Researcher: The target is the bacterial ribonuclease VapC: MIAIDTNVLVRFLTQDDPDQARAATNLMNGLGESDPGFVCREVVVELVWVLERAYGFGRSDVARALEGLLSAAEIVVEAADDVGRTAFRYREGGFGFADLMIAAAARRQDAVPLVTFDRKAARIPGVELLTH

The starting nanobody is: QVQLVESGGALVQPGGSLRLSCAASGFTVSNSPIRWYRQAPGKEREWVATISGIYALTAYEDSVKGRFTISRDDARNTVYLQMNSLKPEDTAVYYCAKASGFRGGEWRPESWGQGTQVTVSS

Computed backbone of the complex, before any changes:
């Protein structure tokens, strides 16, 4: 099992560099259920940021790309259930993907409430505004 | 040999709809970012929409969001631009382009079509 970094996923998903996209596609095609690629939570968060903020892709399209990775038998996503629920919540709008993943991590650890200065993020269930 | 051929441009009334097509040959449309641009008379060519990669990720310029939809038919190797609620300011020659190079913070159009004229007037 190998780990896959953000830039490899970006090249694979966008095909925006012919040489690197081909190398990424060849890597992905060589994976299988018995020898999968691993995608950690940090990469998932960075990937969404890159696709949304750097490339300007819409939430629905970014969420669909994540769902594609989650459904791929040759890919193991860390905390896949949290990522899947977060992708659904993110597609609905109103919250940033990173904020939703941080809240999911806090809930999984039973470390609630998650405290923040961000008024918008505080509207996420299990998240509270730290007042001053 | 990479080739892009736009079609579907027409004269329409404000509020009308058009669908533009970009037929590609010499490459697979899912293997490269495809971008629509437009150029109004006396203006620089400006980006309109992007479709990219195997999951057909899309992005739109702010003035067309909610009105225009970029899509792709991989079996026909063709990209579409569905334009709804057309306005006089949408009048332009529309071009599709095969692009690369976003890694440097700037899209690099590599190949262009000939363009198709869209005119929105009463």
């Amino acid at each position: 099992m190998i780990a896959i970094d953000t830039n490899v996923l970006v090249r694979f998903l966008t095909q925006d560099d012919p040489d690197q996209a081909r190398a990424a596609t060849n890597l992905m095609n060589g994976l299988g259920e018995s020898d999968p690629g691993f995608v950690c939570r940090e990469v998932v968060v960075e990937l969404v940021w890159v696709l949304e903020r750097a490339y300007g892709f819409g939430r629905s399209d970014v969420a669909r790309a994540l769902e594609g990775l989650l459904s791929a038998a040759e890919i193991v996503v860390e905390a896949a259930d949290d990522v899947g629920r977060t992708a659904f919540r993110y597609r609905e709008g109103g919250f940033g993907f990173a904020d939703l993943m941080i809240a999911a991590a806090a809930r999984r650890q039973d470390a609630v409430p998650l405290v923040t200065f961000d008024r918008k993020a505080a509207r996420i269930p299990g998240v509270e505004l730290l007042t001053h | 040999q990479v080739q892009l051929v736009e079609s579907g441009g027409a004269l329409v009334q404000p509020g009308g709809s058009l669908r533009l097509s970009c037929a590609a040959s010499g490459f697979t449309v899912s293997n490269s970012p495809i971008r629509w641009y437009r150029q109004a008379p006396g203006k620089e060519r400006e980006w309109v929409a992007t479709i990219s990669g195997i999951y057909a990720l899309t992005a739109y310029e702010d003035s067309v969001k909610g009105r225009f939809t970029i899509s792709r038919d991989d079996a026909r190797n063709t990209v579409y631009l569905q334009m709804n609620s057309l306005k006089p300011e949408d009048t332009a020659v529309y071009y599709c382009a095969k692009a690369s190079g976003f890694r440097g913070g700037e899209w690099r159009p590599e190949s262009w079509g000939q363009g198709t004229q869209v005119t929105v007037s009463s």

Where do they meet?

Modeller: The nanobody's CDR2 loop lies against target Phe12 to Thr14, the loop around Phe57, and the helix carrying Asp61, Arg64 and Ala65. CDR1 meets target Gln15 and Asp16, while CDR3 reaches Arg11, Asp16, Asp17, Ala54 and Tyr55. Numbering is sequential along each chain. All structures and binding effects here are computed predictions, not laboratory measurements.

Researcher: What does changing the nanobody by p.Ala56Tyr/p.Leu57Pro do?

Modeller: Predicted affinity decreases sharply. Binder Leu57 rests on target Phe57 and Asp61, while Ala56 makes little contact. The candidate cannot be placed reliably; proline may distort CDR2, or tyrosine may crowd it.

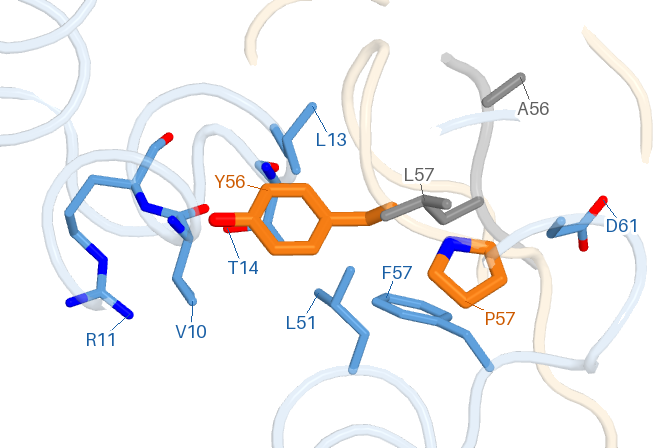
p.Ala56Tyr/p.Leu57Pro overlaid on the earlier pose, with old side chains gray, new ones orange, and target residues, including Phe57 and Asp61, blue. Here and below, any dashes link polar atoms that lie close in one sampled model; some don't hold up in repeat predictions, and the text doesn't count them.

Researcher: And p.Leu57Phe/p.Arg103Tyr?

Modeller: It is a much poorer predicted binder, with no dependable pose. It enlarges binder residue 57 and removes Arg103, which pairs with target Asp17 but also lies near the like-charged Arg11. Either change could be responsible.

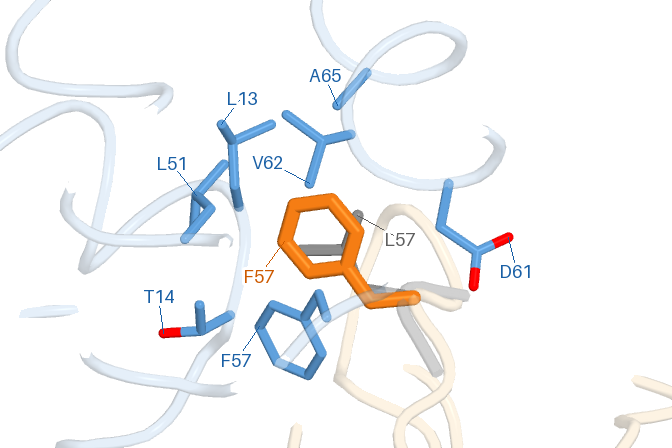
p.Leu57Phe overlaid near target Leu13, Leu51 and Phe57.

Researcher: What about p.Gly53Val/p.Ile54Leu?

Modeller: A large predicted loss. Binder Gly53 shares a backbone hydrogen bond with target Thr14, and Ile54 leans on Phe12. The new contacts are uncertain, but valine may resist a backbone shape that glycine allows.

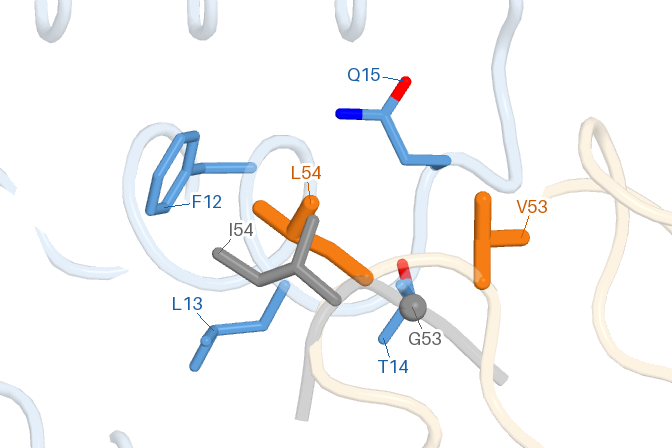
p.Gly53Val/p.Ile54Leu beside target Phe12 and Thr14.

Researcher: How does p.Ser52Thr/p.Gly53Lys fare?

Modeller: It comes out far behind in the prediction. Binder Ser52 hydrogen-bonds to the backbone of target Thr14 and touches Phe57. No clear pose emerges, perhaps because larger side chains prevent that close approach.

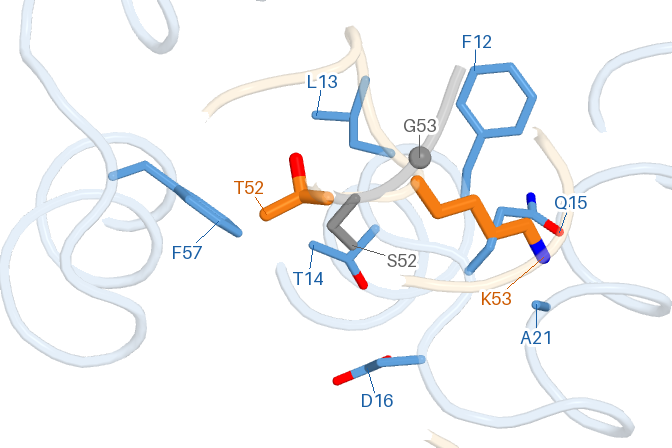
p.Ser52Thr/p.Gly53Lys overlaid near target Thr14 and Phe57.

Researcher: And p.Asn31Asp/p.Ile54Asn?

Modeller: Predicted affinity is essentially unchanged, so the start remains the working design. Binder residue 31 only grazes target Gln15 either way. Asn54 gives up isoleucine's packing on target Phe12 and just brushes Leu13 and Gln15, suggesting that this packing matters little.

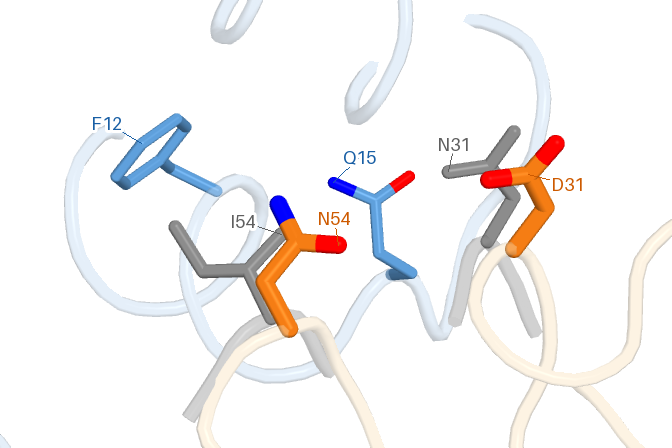
p.Asn31Asp/p.Ile54Asn beside target Phe12 and Gln15.

Researcher: What happens with p.Thr58His/p.Ser100Arg?

Modeller: Predicted affinity increases, and this becomes the working design. Binder His58 keeps threonine's hydrogen bonds to target Gly58 and Asp61 and adds packing against Asp61. In CDR3, Ser100 hardly reaches target Asp16 and Pro18, whereas the long, positive arginine forms a salt bridge with Asp17 and rests on Pro18. Binder Phe102 loses its packing on target Ala54 and Tyr55. Neither change can be credited alone.

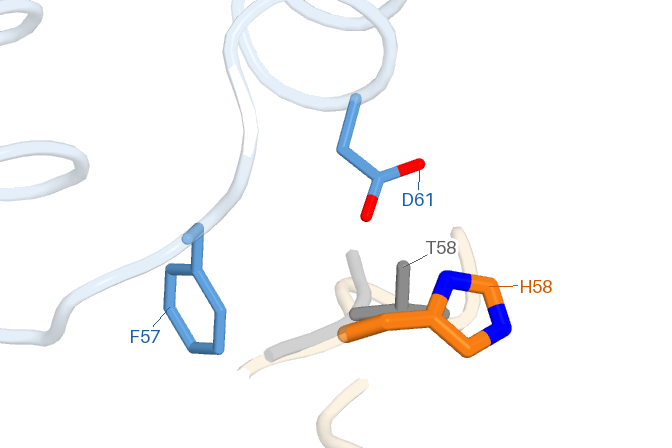
p.Thr58His beside target Phe57 and Asp61.

Researcher: From there, p.Tyr55Gln/p.Leu57Phe?

Modeller: This is a better predicted binder, and both changes carry forward. Binder Phe57 keeps leucine's contacts with target Phe57 and Asp61 and also reaches Leu13, Leu51 and Ala65, plausibly filling a mostly hydrophobic hollow. Binder Gln55 retains its backbone hydrogen bond to target Arg64 and lies against Ala65, whereas tyrosine lay against Leu13. The backbone of binder Ala56 now bonds to Arg64 too.

The same phenylalanine fares badly alongside p.Arg103Tyr, so context matters. Perhaps removing the binder's Tyr55 makes room for it.

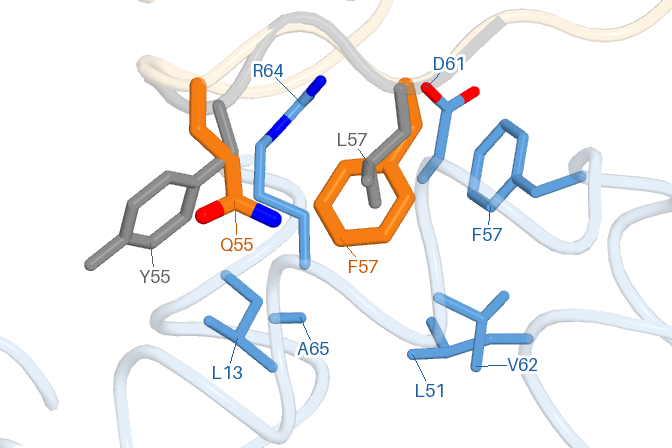
p.Tyr55Gln/p.Leu57Phe among target Leu13, Leu51, Phe57 and Ala65.

Researcher: What about p.Ser52Arg/p.Gly105Ala?

Modeller: It is expected to be a much weaker binder than the working design. Its placement is uncertain, but arginine removes the small hydroxyl suited to bonding with target Thr14. Binder Gly105 only skims target Ala54 and Tyr55, though its flexibility could matter.

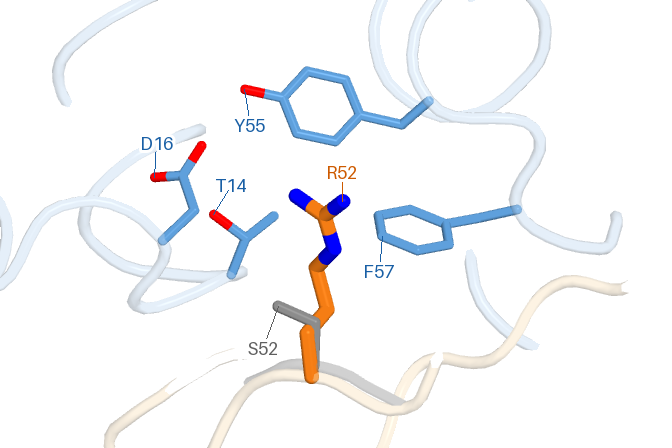
p.Ser52Arg overlaid near target Thr14 and Phe57.

Researcher: And p.Asn31Tyr/p.Gln55Phe?

Modeller: Predicted affinity decreases steeply. Binder Asn31 is peripheral, near target Gln15, while Gln55 contacts Arg64 and Ala65. A ring at 55 might crowd the binder's Phe57, but there is no trustworthy pose to confirm that.

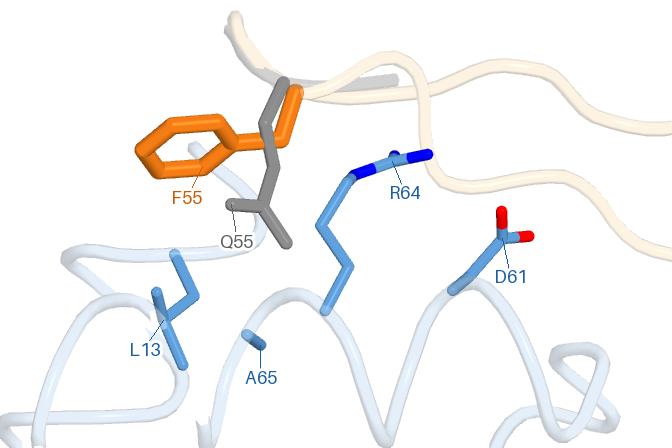
p.Gln55Phe overlaid near target Arg64 and Ala65.

Researcher: How about p.Pro33Glu/p.Phe57Ile?

Modeller: A heavy predicted loss, with the new contacts unresolved. Binder Pro33 sits against target Gln15 and Asp16, where glutamate could be repelled. Isoleucine may also fill the hollow by target Leu13 and Leu51 less well than phenylalanine.

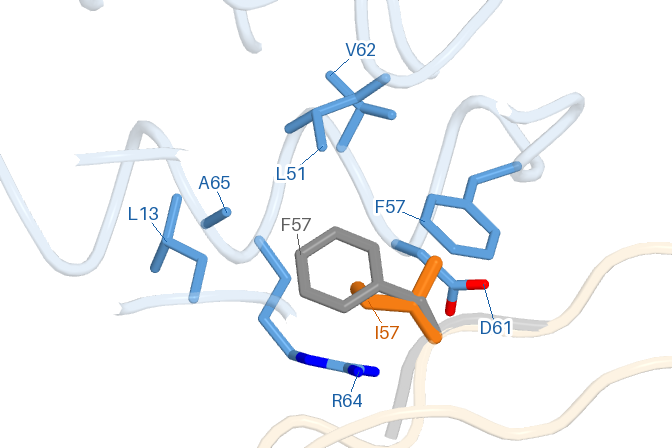
p.Phe57Ile overlaid near target Leu13, Leu51 and Phe57.

Researcher: What does p.Ala59Val/p.Gly101Thr do?

Modeller: It comes out far behind in the prediction and finds no convincing pose. Binder Ala59 fits against target Gly56 and Phe57, and Gly101 bonds backbone to backbone with target Asp16. Branched side chains may obstruct either close fit.

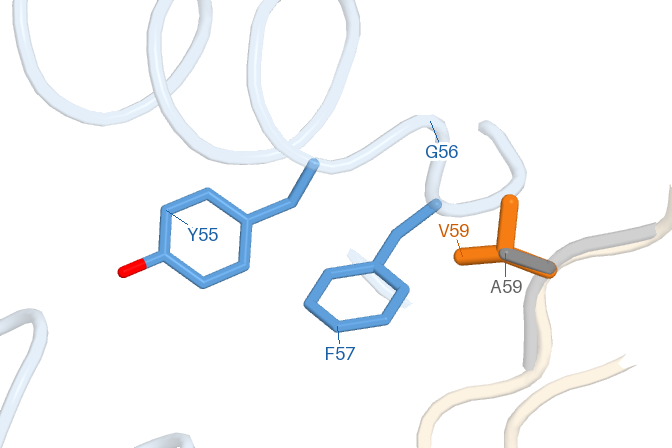
p.Ala59Val overlaid near target Gly56 and Phe57.

Researcher: And p.Pro33His/p.Gly105Val?

Modeller: This is a far poorer predicted binder. Histidine replaces the compact proline against target Gln15 and Asp16, while valine may stiffen CDR3 near target Ala54 and Tyr55. Without a reliable pose, the cause stays open.

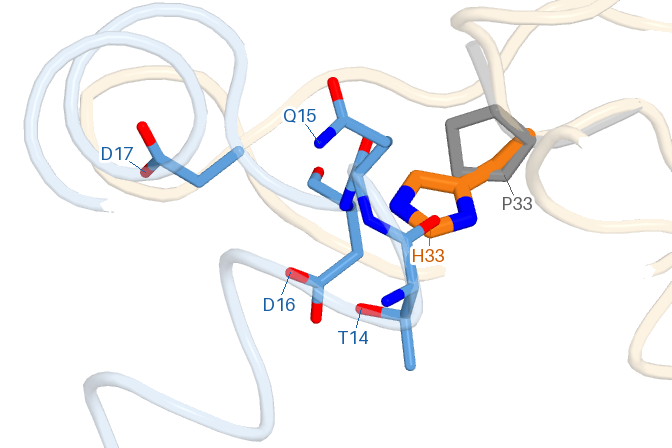
p.Pro33His overlaid near target Gln15 and Asp16.

Researcher: What about p.Gln55Leu/p.His58Thr?

Modeller: Predicted affinity decreases greatly, and the pose is uncertain. Threonine at binder position 58 bonds to target Gly58 and Asp61 in the starting design, so suspicion leans toward the nonpolar leucine beside target Arg64 and Ala65. The reversion could still contribute.

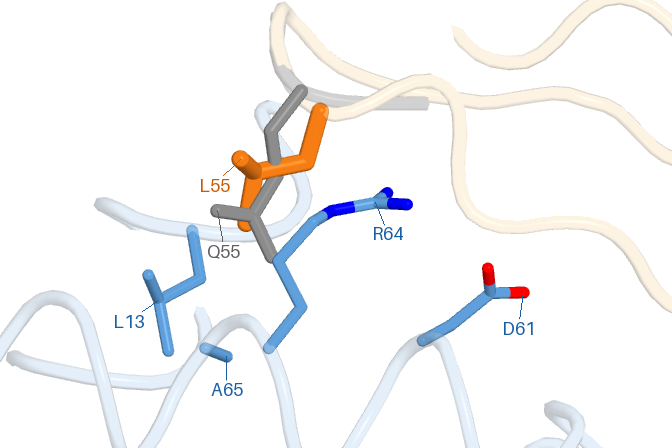
p.Gln55Leu overlaid near target Arg64 and Ala65.

Researcher: How does p.Phe57Tyr/p.Gly104Val fare?

Modeller: It is expected to be a far weaker binder, with no settled placement. Tyrosine could bury a hydroxyl where phenylalanine meets target Leu51 and Phe57. Binder Gly104 scarcely contacts target Ala54, but valine might reshape CDR3.

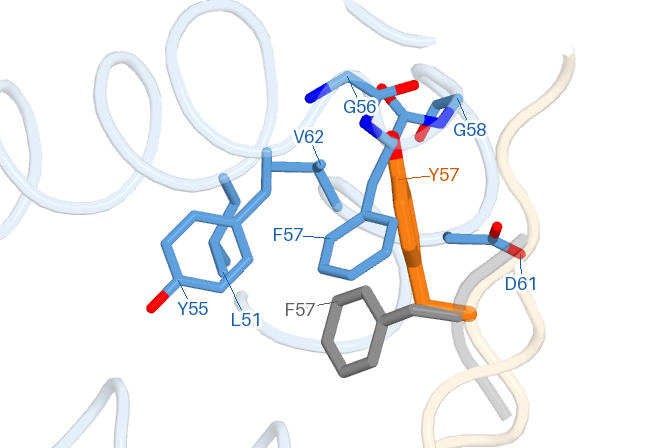
p.Phe57Tyr overlaid near target Leu51, Phe57 and Val62.

Researcher: And p.Gly53Lys/p.His58Tyr?

Modeller: The predicted loss is large. Both binder positions supply hydrogen bonds, 53 to target Thr14 and 58 to Gly58 and Asp61, and their fate is unclear. Every candidate replacing Gly53 fares badly, though always with a second change.

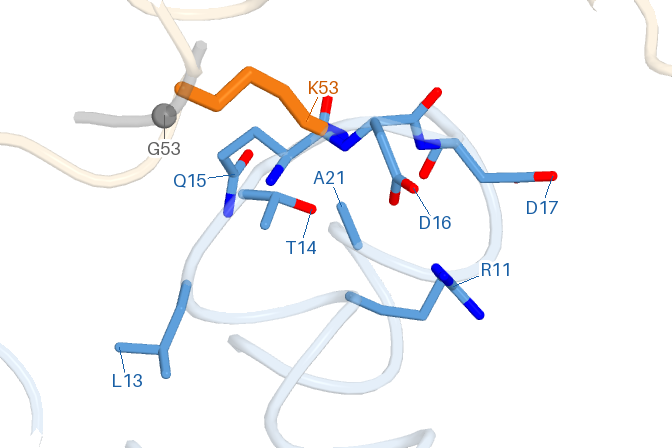
p.Gly53Lys overlaid near target Thr14 and Gln15.

Researcher: What happens with p.Pro33Lys/p.Phe57Met?

Modeller: Predicted affinity decreases sharply. Lysine might seem suited to target Asp16, yet no credible pose results. Losing proline's rigidity there, or the flat ring against target Leu13 and Leu51, could explain it.

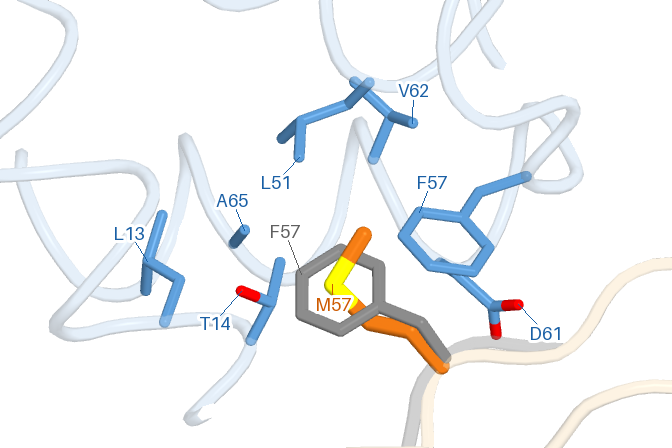
p.Phe57Met overlaid near target Leu13, Leu51 and Phe57.

Researcher: And p.Ser52Gln/p.Gln55Tyr?

Modeller: It comes out far behind in the prediction, its contacts undetermined. Glutamine may be too long for serine's bond to target Thr14. Tyrosine at binder position 55 is tolerated alongside Leu57, but might compete with the binder's Phe57 for target Leu13.

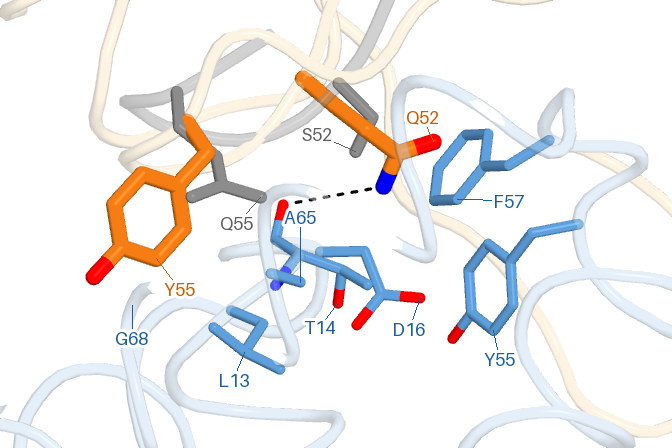
p.Ser52Gln/p.Gln55Tyr beside target Leu13, Thr14 and Ala65.

Researcher: Which design is best overall?

Modeller: The one carrying p.Tyr55Gln/p.Leu57Phe/p.Thr58His/p.Ser100Arg: QVQLVESGGALVQPGGSLRLSCAASGFTVSNSPIRWYRQAPGKEREWVATISGIQAFHAYEDSVKGRFTISRDDARNTVYLQMNSLKPEDTAVYYCAKARGFRGGEWRPESWGQGTQVTVSS

It is a far better predicted binder than the start, with moderate confidence in its interface. Its Arg100 still rests on target Pro18, but neither Arg100 nor Arg103 retains a salt bridge with Asp17.

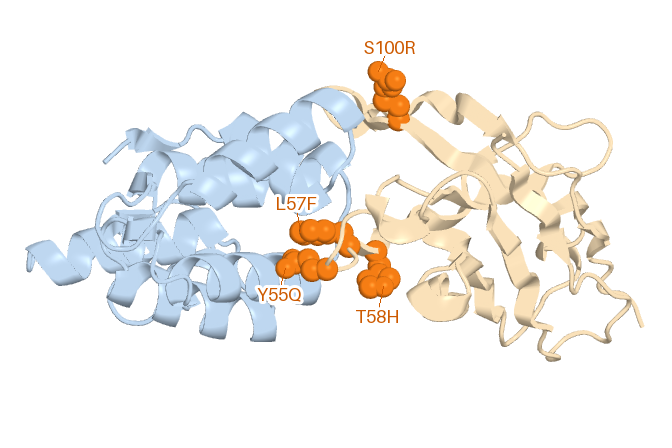
The whole final complex, with the target pale blue, the binder pale orange and the changed side chains as orange spheres.

Researcher: So what does this target want from a binder?

Modeller: The predictions favor an interface carried by CDR2. Phenylalanine at 57 occupies the hollow lined by target Leu13, Leu51, Phe57 and Ala65. Glutamine at 55 and alanine at 56 offer their backbones to target Arg64, and histidine at 58 bonds to Gly58 and Asp61. Around these, binder Pro33, Arg100 and Trp107 cover target Gln15, Pro18 and Tyr55 respectively.

They also favor keeping binder Ser52, Gly53, Ala59 and Gly101 small, while Ile54 appears more negotiable. They disfavor replacing Pro33, enlarging the CDR3 glycines, exchanging the binder's Phe57 for an aliphatic residue or tyrosine, and pairing it with a bulky hydrophobic residue at 55. Because every candidate combines two changes, each single-position preference remains an inference.